# Varying a minibinder against a bacterial DinB-like protein

Our target is a bacterial DinB-like domain-containing protein: MRTLVICLLAPAIAAMAQENPLSTFNKRAYGQMKSWILTSAEKMPAENYSFKPTDSIRSFGQLVGHVGDAQYIFCSVALGEKNPTPKIEETKSSKADLIASLKDAFAYCDKAYDTMNDTNGLQTVKMFGGDMAKFSVLSVNNMHASEHYGNIVTYLRLKNIVPPSSEQAPPAPAKK

Our starting minibinder has 65 residues: GHHHVSPQDRAKMQQYENMISELKQEIEEAKQAADRDDDKVEELEDMLKLMKSMYKDFLEKHRLQ

Computed backbone of the complex, before any changes:
Amino acid sequence: MRTLVICLLAPAIAAMAQENPLSTFNKRAYGQMKSWILTSAEKMPAENYSFKPTDSIRSFGQLVGHVGDAQYIFCSVALGEKNPTPKIEETKSSKADLIASLKDAFAYCDKAYDTMNDTNGLQTVKMFGGDMAKFSVLSVNNMHASEHYGNIVTYLRLKNIVPPSSEQAPPAPAKK
Amino acid sequence: GHHHVSPQDRAKMQQYENMISELKQEIEEAKQAADRDDDKVEELEDMLKLMKSMYKDFLEKHRLQ
Repeated sequence: MRTLVICLLAPAIAAMAQENPLSTFNKRAYGQMKSWILTSAEKMPAENYSFKPTDSIRSFGQLVGHVGDAQYIFCSVALGEKNPTPKIEETKSSKADLIASLKDAFAYCDKAYDTMNDTNGLQTVKMFGGDMAKFSVLSVNNMHASEHYGNIVTYLRLKNIVPPSSEQAPPAPAKK
Repeated sequence: GHHHVSPQDRAKMQQYENMISELKQEIEEAKQAADRDDDKVEELEDMLKLMKSMYKDFLEKHRLQ
């Protein structure tokens, strides 16, 4: 009886594992920032939404609104759509309104990351007075969100609230 | 100011200023177009506001101005 089990499975598994590796990583990084920013907005008590660490920077509520508005700006460019321009930072001030608006902003951006692949991400768009790959527009959105999450961590800690990223310990070292 | 501006920081400031200037020119051209699109003007103005916010954050982080 001849065993004809050839290693045909290995190439198929490897090909599936490499499908859209750049866009998949961008989407995963976005998902982490979305989760941490939303959780932070929920953990901050409503009375602290007017809190400003110094008079020259945004209140916590304004920072949440700014992140939401930025989602529409970056993701409408990546999608090739008209920006709805909700003006969240200018028009929303309550915790409930800001969280609802932030969830809507991330739901809009979810479409951009869900439809991006490593082929269409190479198409160029106009952004910031120059040309960028769509992939790069979403990467700048990730970097901008991450920078503001770093700011959000400081607001939370000044109010003695543990940030979401401090509740998610890194993987344990290799087994002894 | 009191602080020496590093060559790297000066280059980044110039990059922001150039991007802002180019975007302001694009907004002005959109406002003066014969078939003016007010929705496009608003989108460009929101983008300018975001870029100015990013520039302000950079300046404050590096104690520049």

Let's look at the site. The target offers a hydrophobic patch made of I73 and F74 on a helix, M127 on a strand and F128 in a loop. It also offers polar loop residues, including K82, N83, T85 and K87.

The binder meets these with helix 2. Its acidic D39, E42, E43 and D46 face the lysine-bearing loop, while its M47, L50 and M51 cover the patch. Every structure and binding effect here is computed, and only experiments could confirm them. Each round mutates the best design so far, which we call the current lead.

## Round 1: E to P at position 26, D to P at position 46

With proline at both 26 and 46, the interface is predicted to bind worse. Binder position 26 loses its light touch on target K126 and G129. Position 46 trades target T85 and a salt bridge with K87 for contact with I73, and nearby binder acids lose contacts with target K82 and T85. Proline tends to disrupt helices, so either mutation could be responsible. We keep neither.

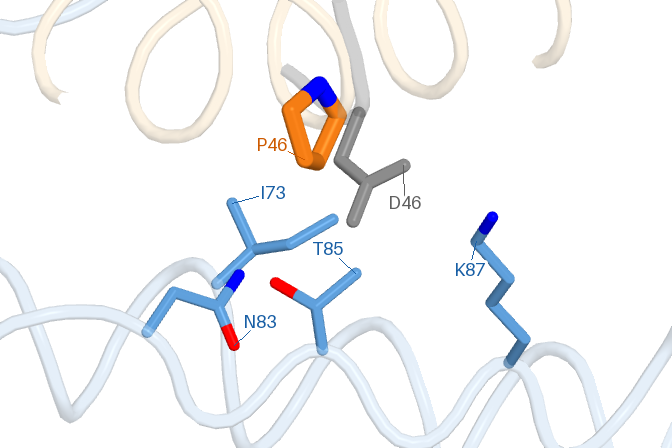
D to P at position 46 near target I73, T85 and K87, with the old side chain gray, the new one orange and target residues blue. Each close-up shows one of several predicted models, with close polar atoms joined by dashes; the text follows the consensus of the predictions, so the two can differ.

## Round 2: E to D at position 43, D to L at position 46

Placing D43 and L46 in the current lead shifts predicted binding sharply for the worse. In the lead, E43 lies against target K82 and hydrogen-bonds to the backbone of N83, while D46 pairs with target K87. Shortening one acid and removing the other may loosen that loop's hold, but the variant has no reliable placement to inspect. The lead stays.

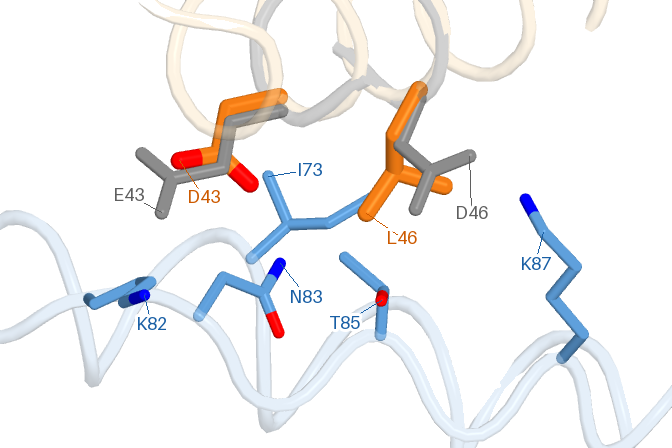
E to D at position 43 and D to L at position 46, overlaid on the lead's pose near target K82, N83 and K87.

## Round 3: D to Y at position 46

Between the current lead and the Y46 variant, the better predicted binder is the lead, by far. Tyrosine puts a large neutral ring where a small acid meets target T85 and K87. Perhaps it does not fit, although the variant's contacts are too uncertain to tell.

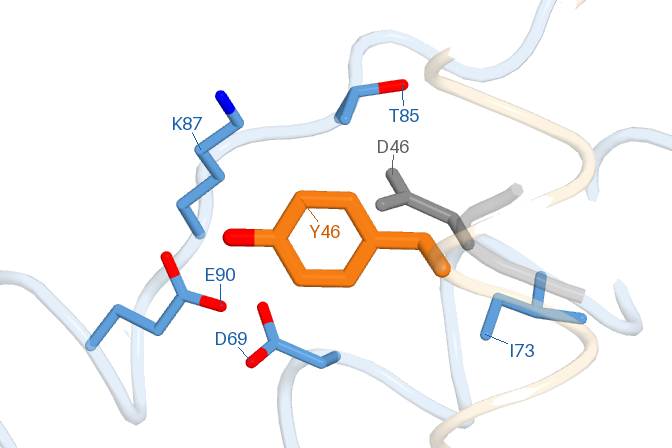
D to Y at position 46, with target I73, T85 and K87.

## Round 4: M to I at position 19, E to N at position 42

For the variant with I19 and N42, computed binding is far worse, and no dependable bound arrangement emerges. The lead's M19 only grazes target F128, whereas its E42 hydrogen-bonds to target T85 and pairs with K87. Asparagine is shorter and uncharged, which makes it a suspect, but the mutations arrive together and we drop both.

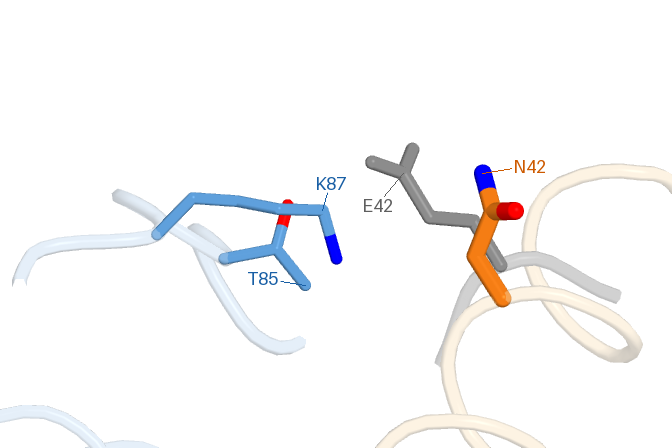
E to N at position 42, with target T85 and K87.

## Round 5: M to Y at position 47

Tyrosine at 47 moves predicted binding strongly in the unfavorable direction. The lead's flexible methionine rests against target M127 and F128, and a rigid aromatic ring may be hard to accommodate there. That remains an inference, since the variant cannot be placed with confidence. Methionine stays.

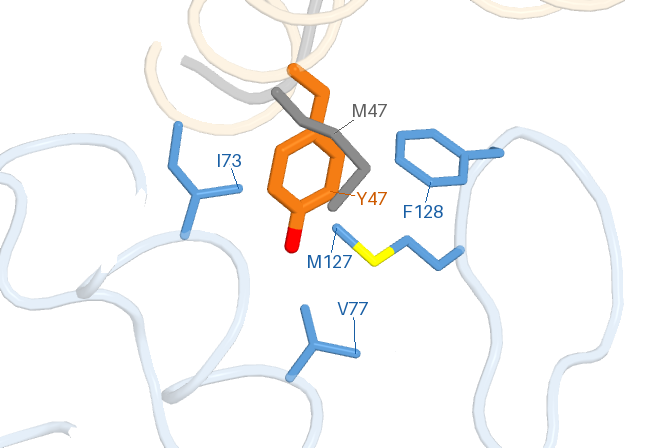
M to Y at position 47, with target I73, V77, M127 and F128.

## Round 6: E to V at position 26

Of the current lead and the V26 variant, the lead is expected to bind far better. Its E26 merely brushes target K126 and G129, and the variant's placement is uncertain, so contacts don't explain this large drop. Valine's low preference for helices may contribute.

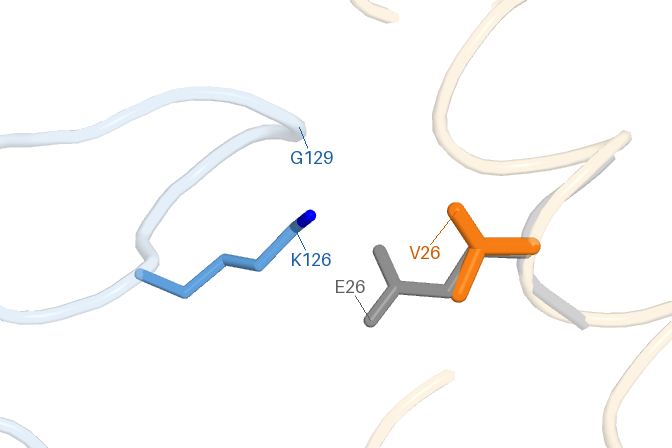
E to V at position 26, overlaid on the lead's pose beside target K126 and G129.

## Round 7: M to I at position 19, K to Q at position 56

With I19 and Q56, the modelled interface binds worse. The isoleucine settles against target F128, and binder D57 gains a hydrogen bond to target H148. However, position 56 loses its faint contact with target S56, binder E43 stops resting on target K82, and binder L50 comes off target F128. Those losses may outweigh the gains. We keep the starting design.

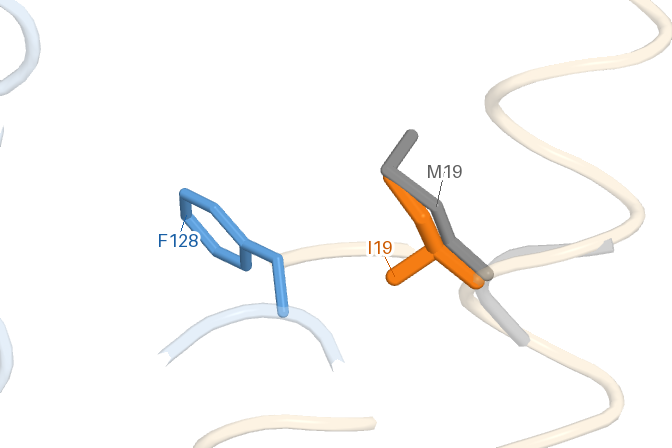
M to I at position 19, with target F128.

## Round 8: L to Q at position 50

Putting glutamine at 50 shifts computed binding very unfavorably. Consider where the leucine sits: against target I73, F74 and F128, all hydrophobic. A polar amide there would probably give up water without finding good hydrogen-bond partners. The variant has no trustworthy bound structure, and we retain leucine.

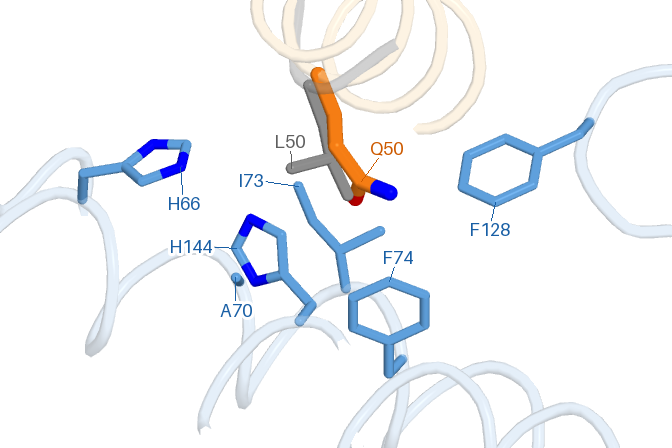
L to Q at position 50, overlaid on the lead's pose among target I73, F74 and F128.

## Round 9: S to Q at position 53, M to K at position 54

Compare the current lead with the variant carrying Q53 and K54, and the prediction heavily favors the lead. Its S53 hydrogen-bonds to target R58, and its M54 leans on target H144. Glutamine could be too long, or lysine could bring charge into a sheltered spot. With the variant's geometry unresolved, both remain possible.

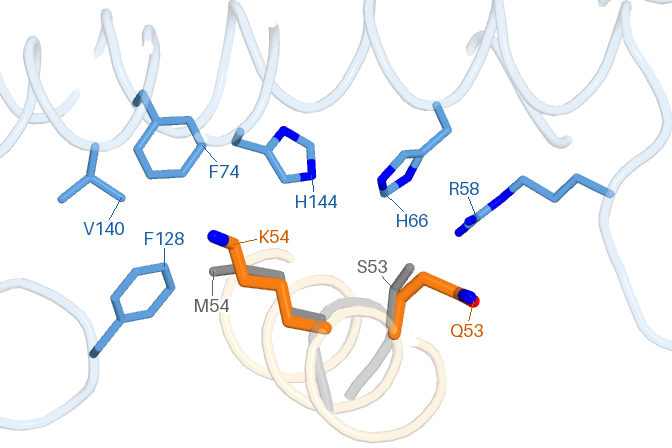
S to Q at position 53 and M to K at position 54, overlaid on the lead's pose near target R58, F128 and H144.

## Round 10: E to N at position 22

For the N22 variant, the interface is predicted to bind better. On helix 1, glutamate hardly reaches target G129, but asparagine sits against it. Binder M47 also gains contact with target I73. Glycine leaves its backbone accessible, and a short neutral amide may suit that close approach. This variant becomes the current lead.

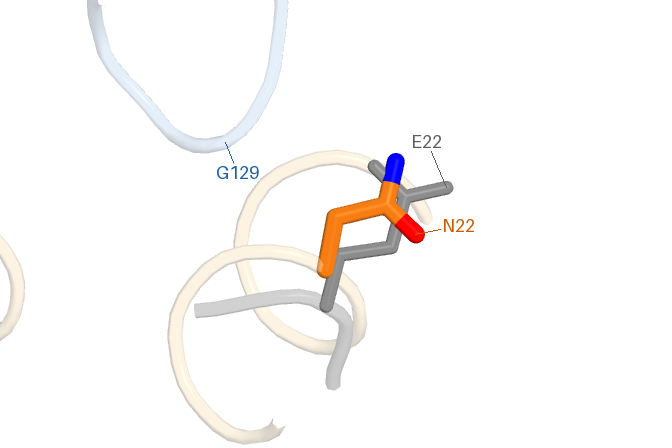
E to N at position 22, with target G129.

## Round 11: N to H at position 22

Histidine at 22, placed in the new lead, shifts predicted binding unfavorably. It still touches target G129, but binder M47 loses target I73. The larger ring may alter how the binder sits, with consequences on the other helix. We carry N22 forward.

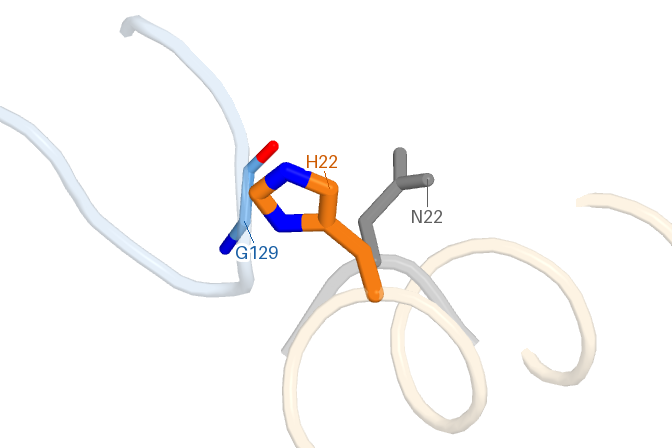
N to H at position 22, with target G129.

## Round 12: K to R at position 49, K to E at position 56

Between the current lead and the variant with R49 and E56, the better computed binder is the lead. Its K49 forms a salt bridge with target E90, whereas arginine ends up near the positive target K87. Position 56 also loses its slight touch on target S56. Repulsion is a plausible cause, though neither mutation is tested alone.

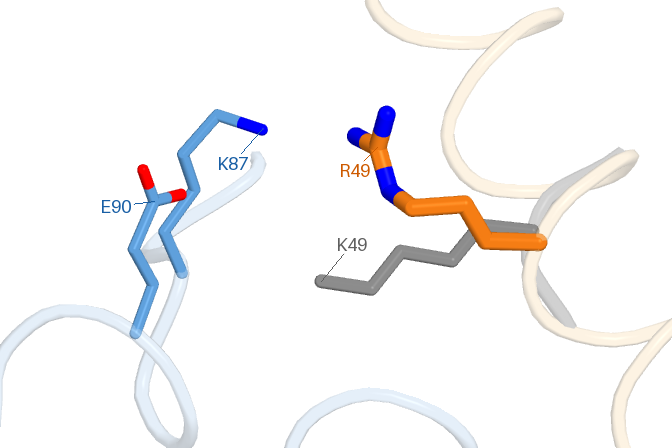
K to R at position 49, with target K87 and E90.

## Round 13: E to D at position 43, M to E at position 47

With D43 and E47, the interface is expected to bind better. Aspartate keeps the contacts with target K82 and N83 and adds a salt bridge to K82. Glutamate at 47 gives up target I73, but still lies along M127 and F128 and now hydrogen-bonds to the F128 backbone.

The neighbors adjust too. Binder E42 switches its salt bridge from target K87 to K82, while binder D39 loses its bridge to K82. Binder L23 and D46 gain contact with target G129 and I73, respectively. The new polar bonds may explain the improvement, but credit belongs to the pair, and both enter the current lead.

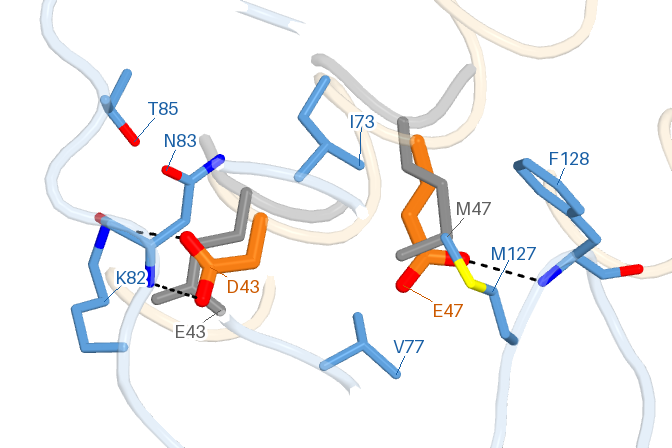
E to D at position 43 and M to E at position 47, with target K82, N83, M127 and F128.

## Round 14: K to R at position 61

Arginine at 61 leaves predicted binding about where it was. From this spot late in helix 2, either residue forms a salt bridge with target E147, so the positive groups appear interchangeable. The lead keeps lysine.

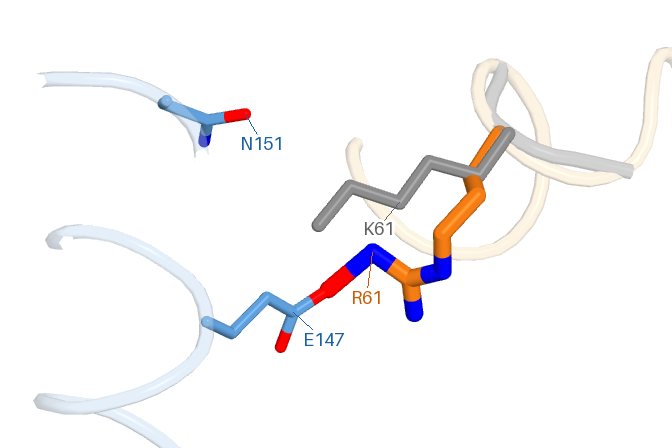
K to R at position 61, with target E147 and N151.

## Round 15: E to W at position 47, M to T at position 54

Of the current lead and the variant with W47 and T54, the lead is by far the better predicted binder. Tryptophan may crowd target M127 and F128 and forfeit the backbone hydrogen bond. Threonine may be too short to span target F128 and H144 as methionine does. We have no reliable variant structure to check either idea.

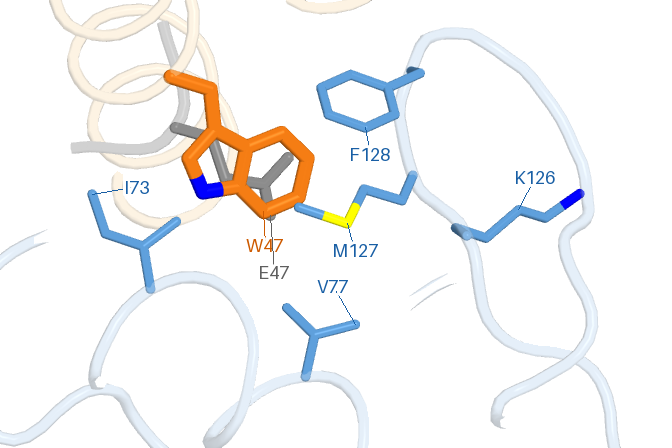
E to W at position 47, with target I73, M127 and F128.

## Round 16: D to L at position 46

For the L46 variant, modelled binding is about the same, so D46 stays. Leucine gives up the hydrogen bond to target T85 and the salt bridge to K87, but rests on I73 and T85, where nonpolar contact may compensate. Notice that D43 with L46 fares far worse in round 2. The binder now also carries N22 and E47, so tolerance seems to depend on the surrounding sequence.

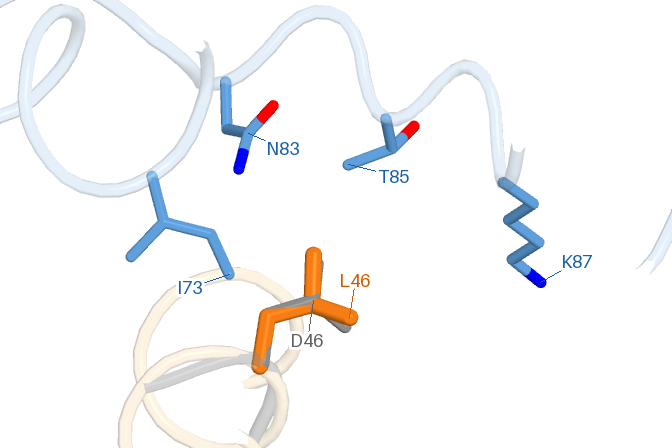
D to L at position 46, with target I73, T85 and K87.

## Round 17: A to Q at position 11, E to Q at position 47

Glutamines at 11 and 47 leave computed binding essentially unchanged. Position 11, on helix 1, makes no lasting target contact either way. Binder Q47 preserves the contacts with target M127 and F128, including the backbone hydrogen bond, although binder D46 loses its bridge to target K87. This suggests that shape and hydrogen bonding matter more than charge at 47. The lead stands.

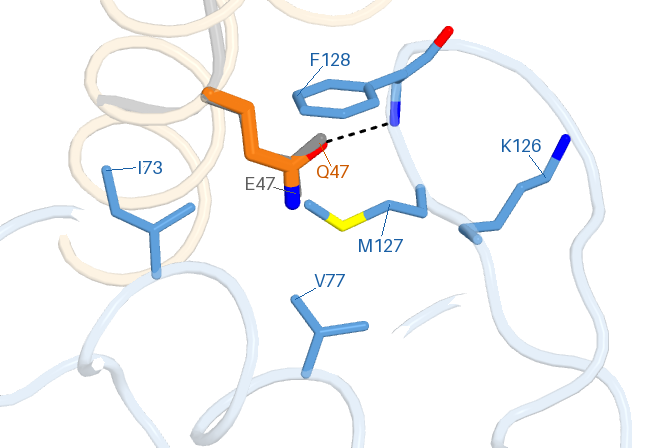
E to Q at position 47, with target M127 and F128.

## Round 18: N to L at position 22, M to R at position 54

Set against the variant with L22 and R54, the current lead is predicted to bind far better. Its N22 now hydrogen-bonds to the backbone of target G129, which a leucine side chain cannot do. Arginine brings bulk and charge to where methionine meets target F128 and H144. Either could hurt, and the variant's placement is unresolved.

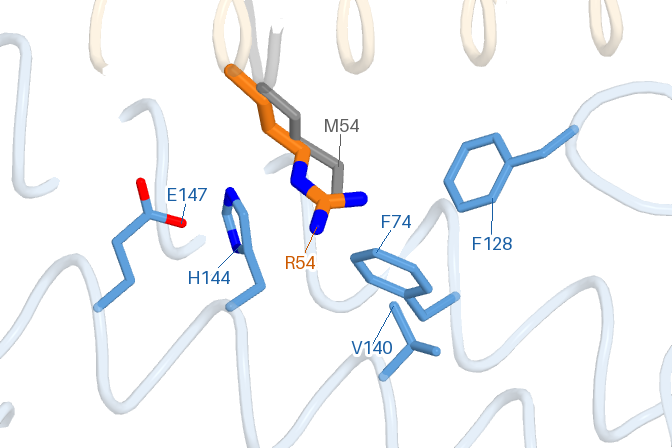
M to R at position 54, with target F74, F128 and H144.

## The resulting design and what the target asks for

The best design overall comes from round 13: GHHHVSPQDRAKMQQYENMISNLKQEIEEAKQAADRDDDKVEDLEDELKLMKSMYKDFLEKHRLQ

It carries E to N at position 22, E to D at position 43 and M to E at position 47. Its interface is modelled with confidence, and it is predicted to bind far better than the start.

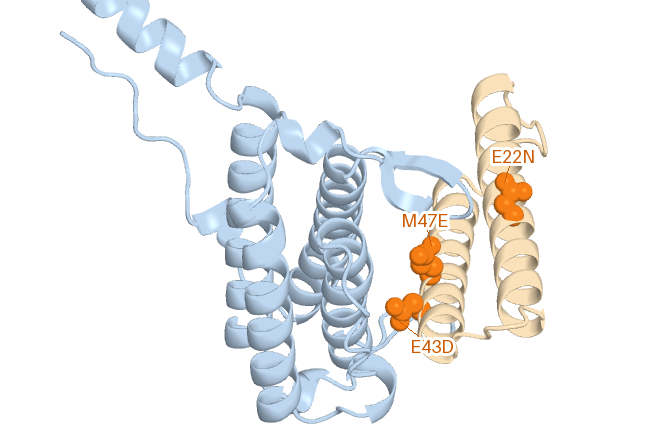
The whole final complex, with the target pale blue, the binder pale orange and side chains that differ from the start as orange spheres.

So what should we take away? The predictions favor nonpolar side chains over the target's hydrophobic patch: binder L50 against I73, F74 and F128, with binder M19, L23, M51 and M54 also gathered around F128. Beside them, they favor polar residues that bond to the target's backbone, namely a compact asparagine at 22 for G129 and glutamate or glutamine at 47 for F128.

Facing the target's loop from K82 to K87, the favored design has acids at 39, 42, 43 and 46, though it tolerates leucine at 46. Its K49 pairs with target E90, its S53 bonds to target R58, and either lysine or arginine at 61 serves target E147.

The predictions argue against aromatic rings at 22, 46 and 47, glutamine at 50 and valine at 26. More tentatively, because these come only in paired mutations, they discourage helix prolines, asparagine at 42, arginine at 49 and replacing M54 with a positive or short polar side chain.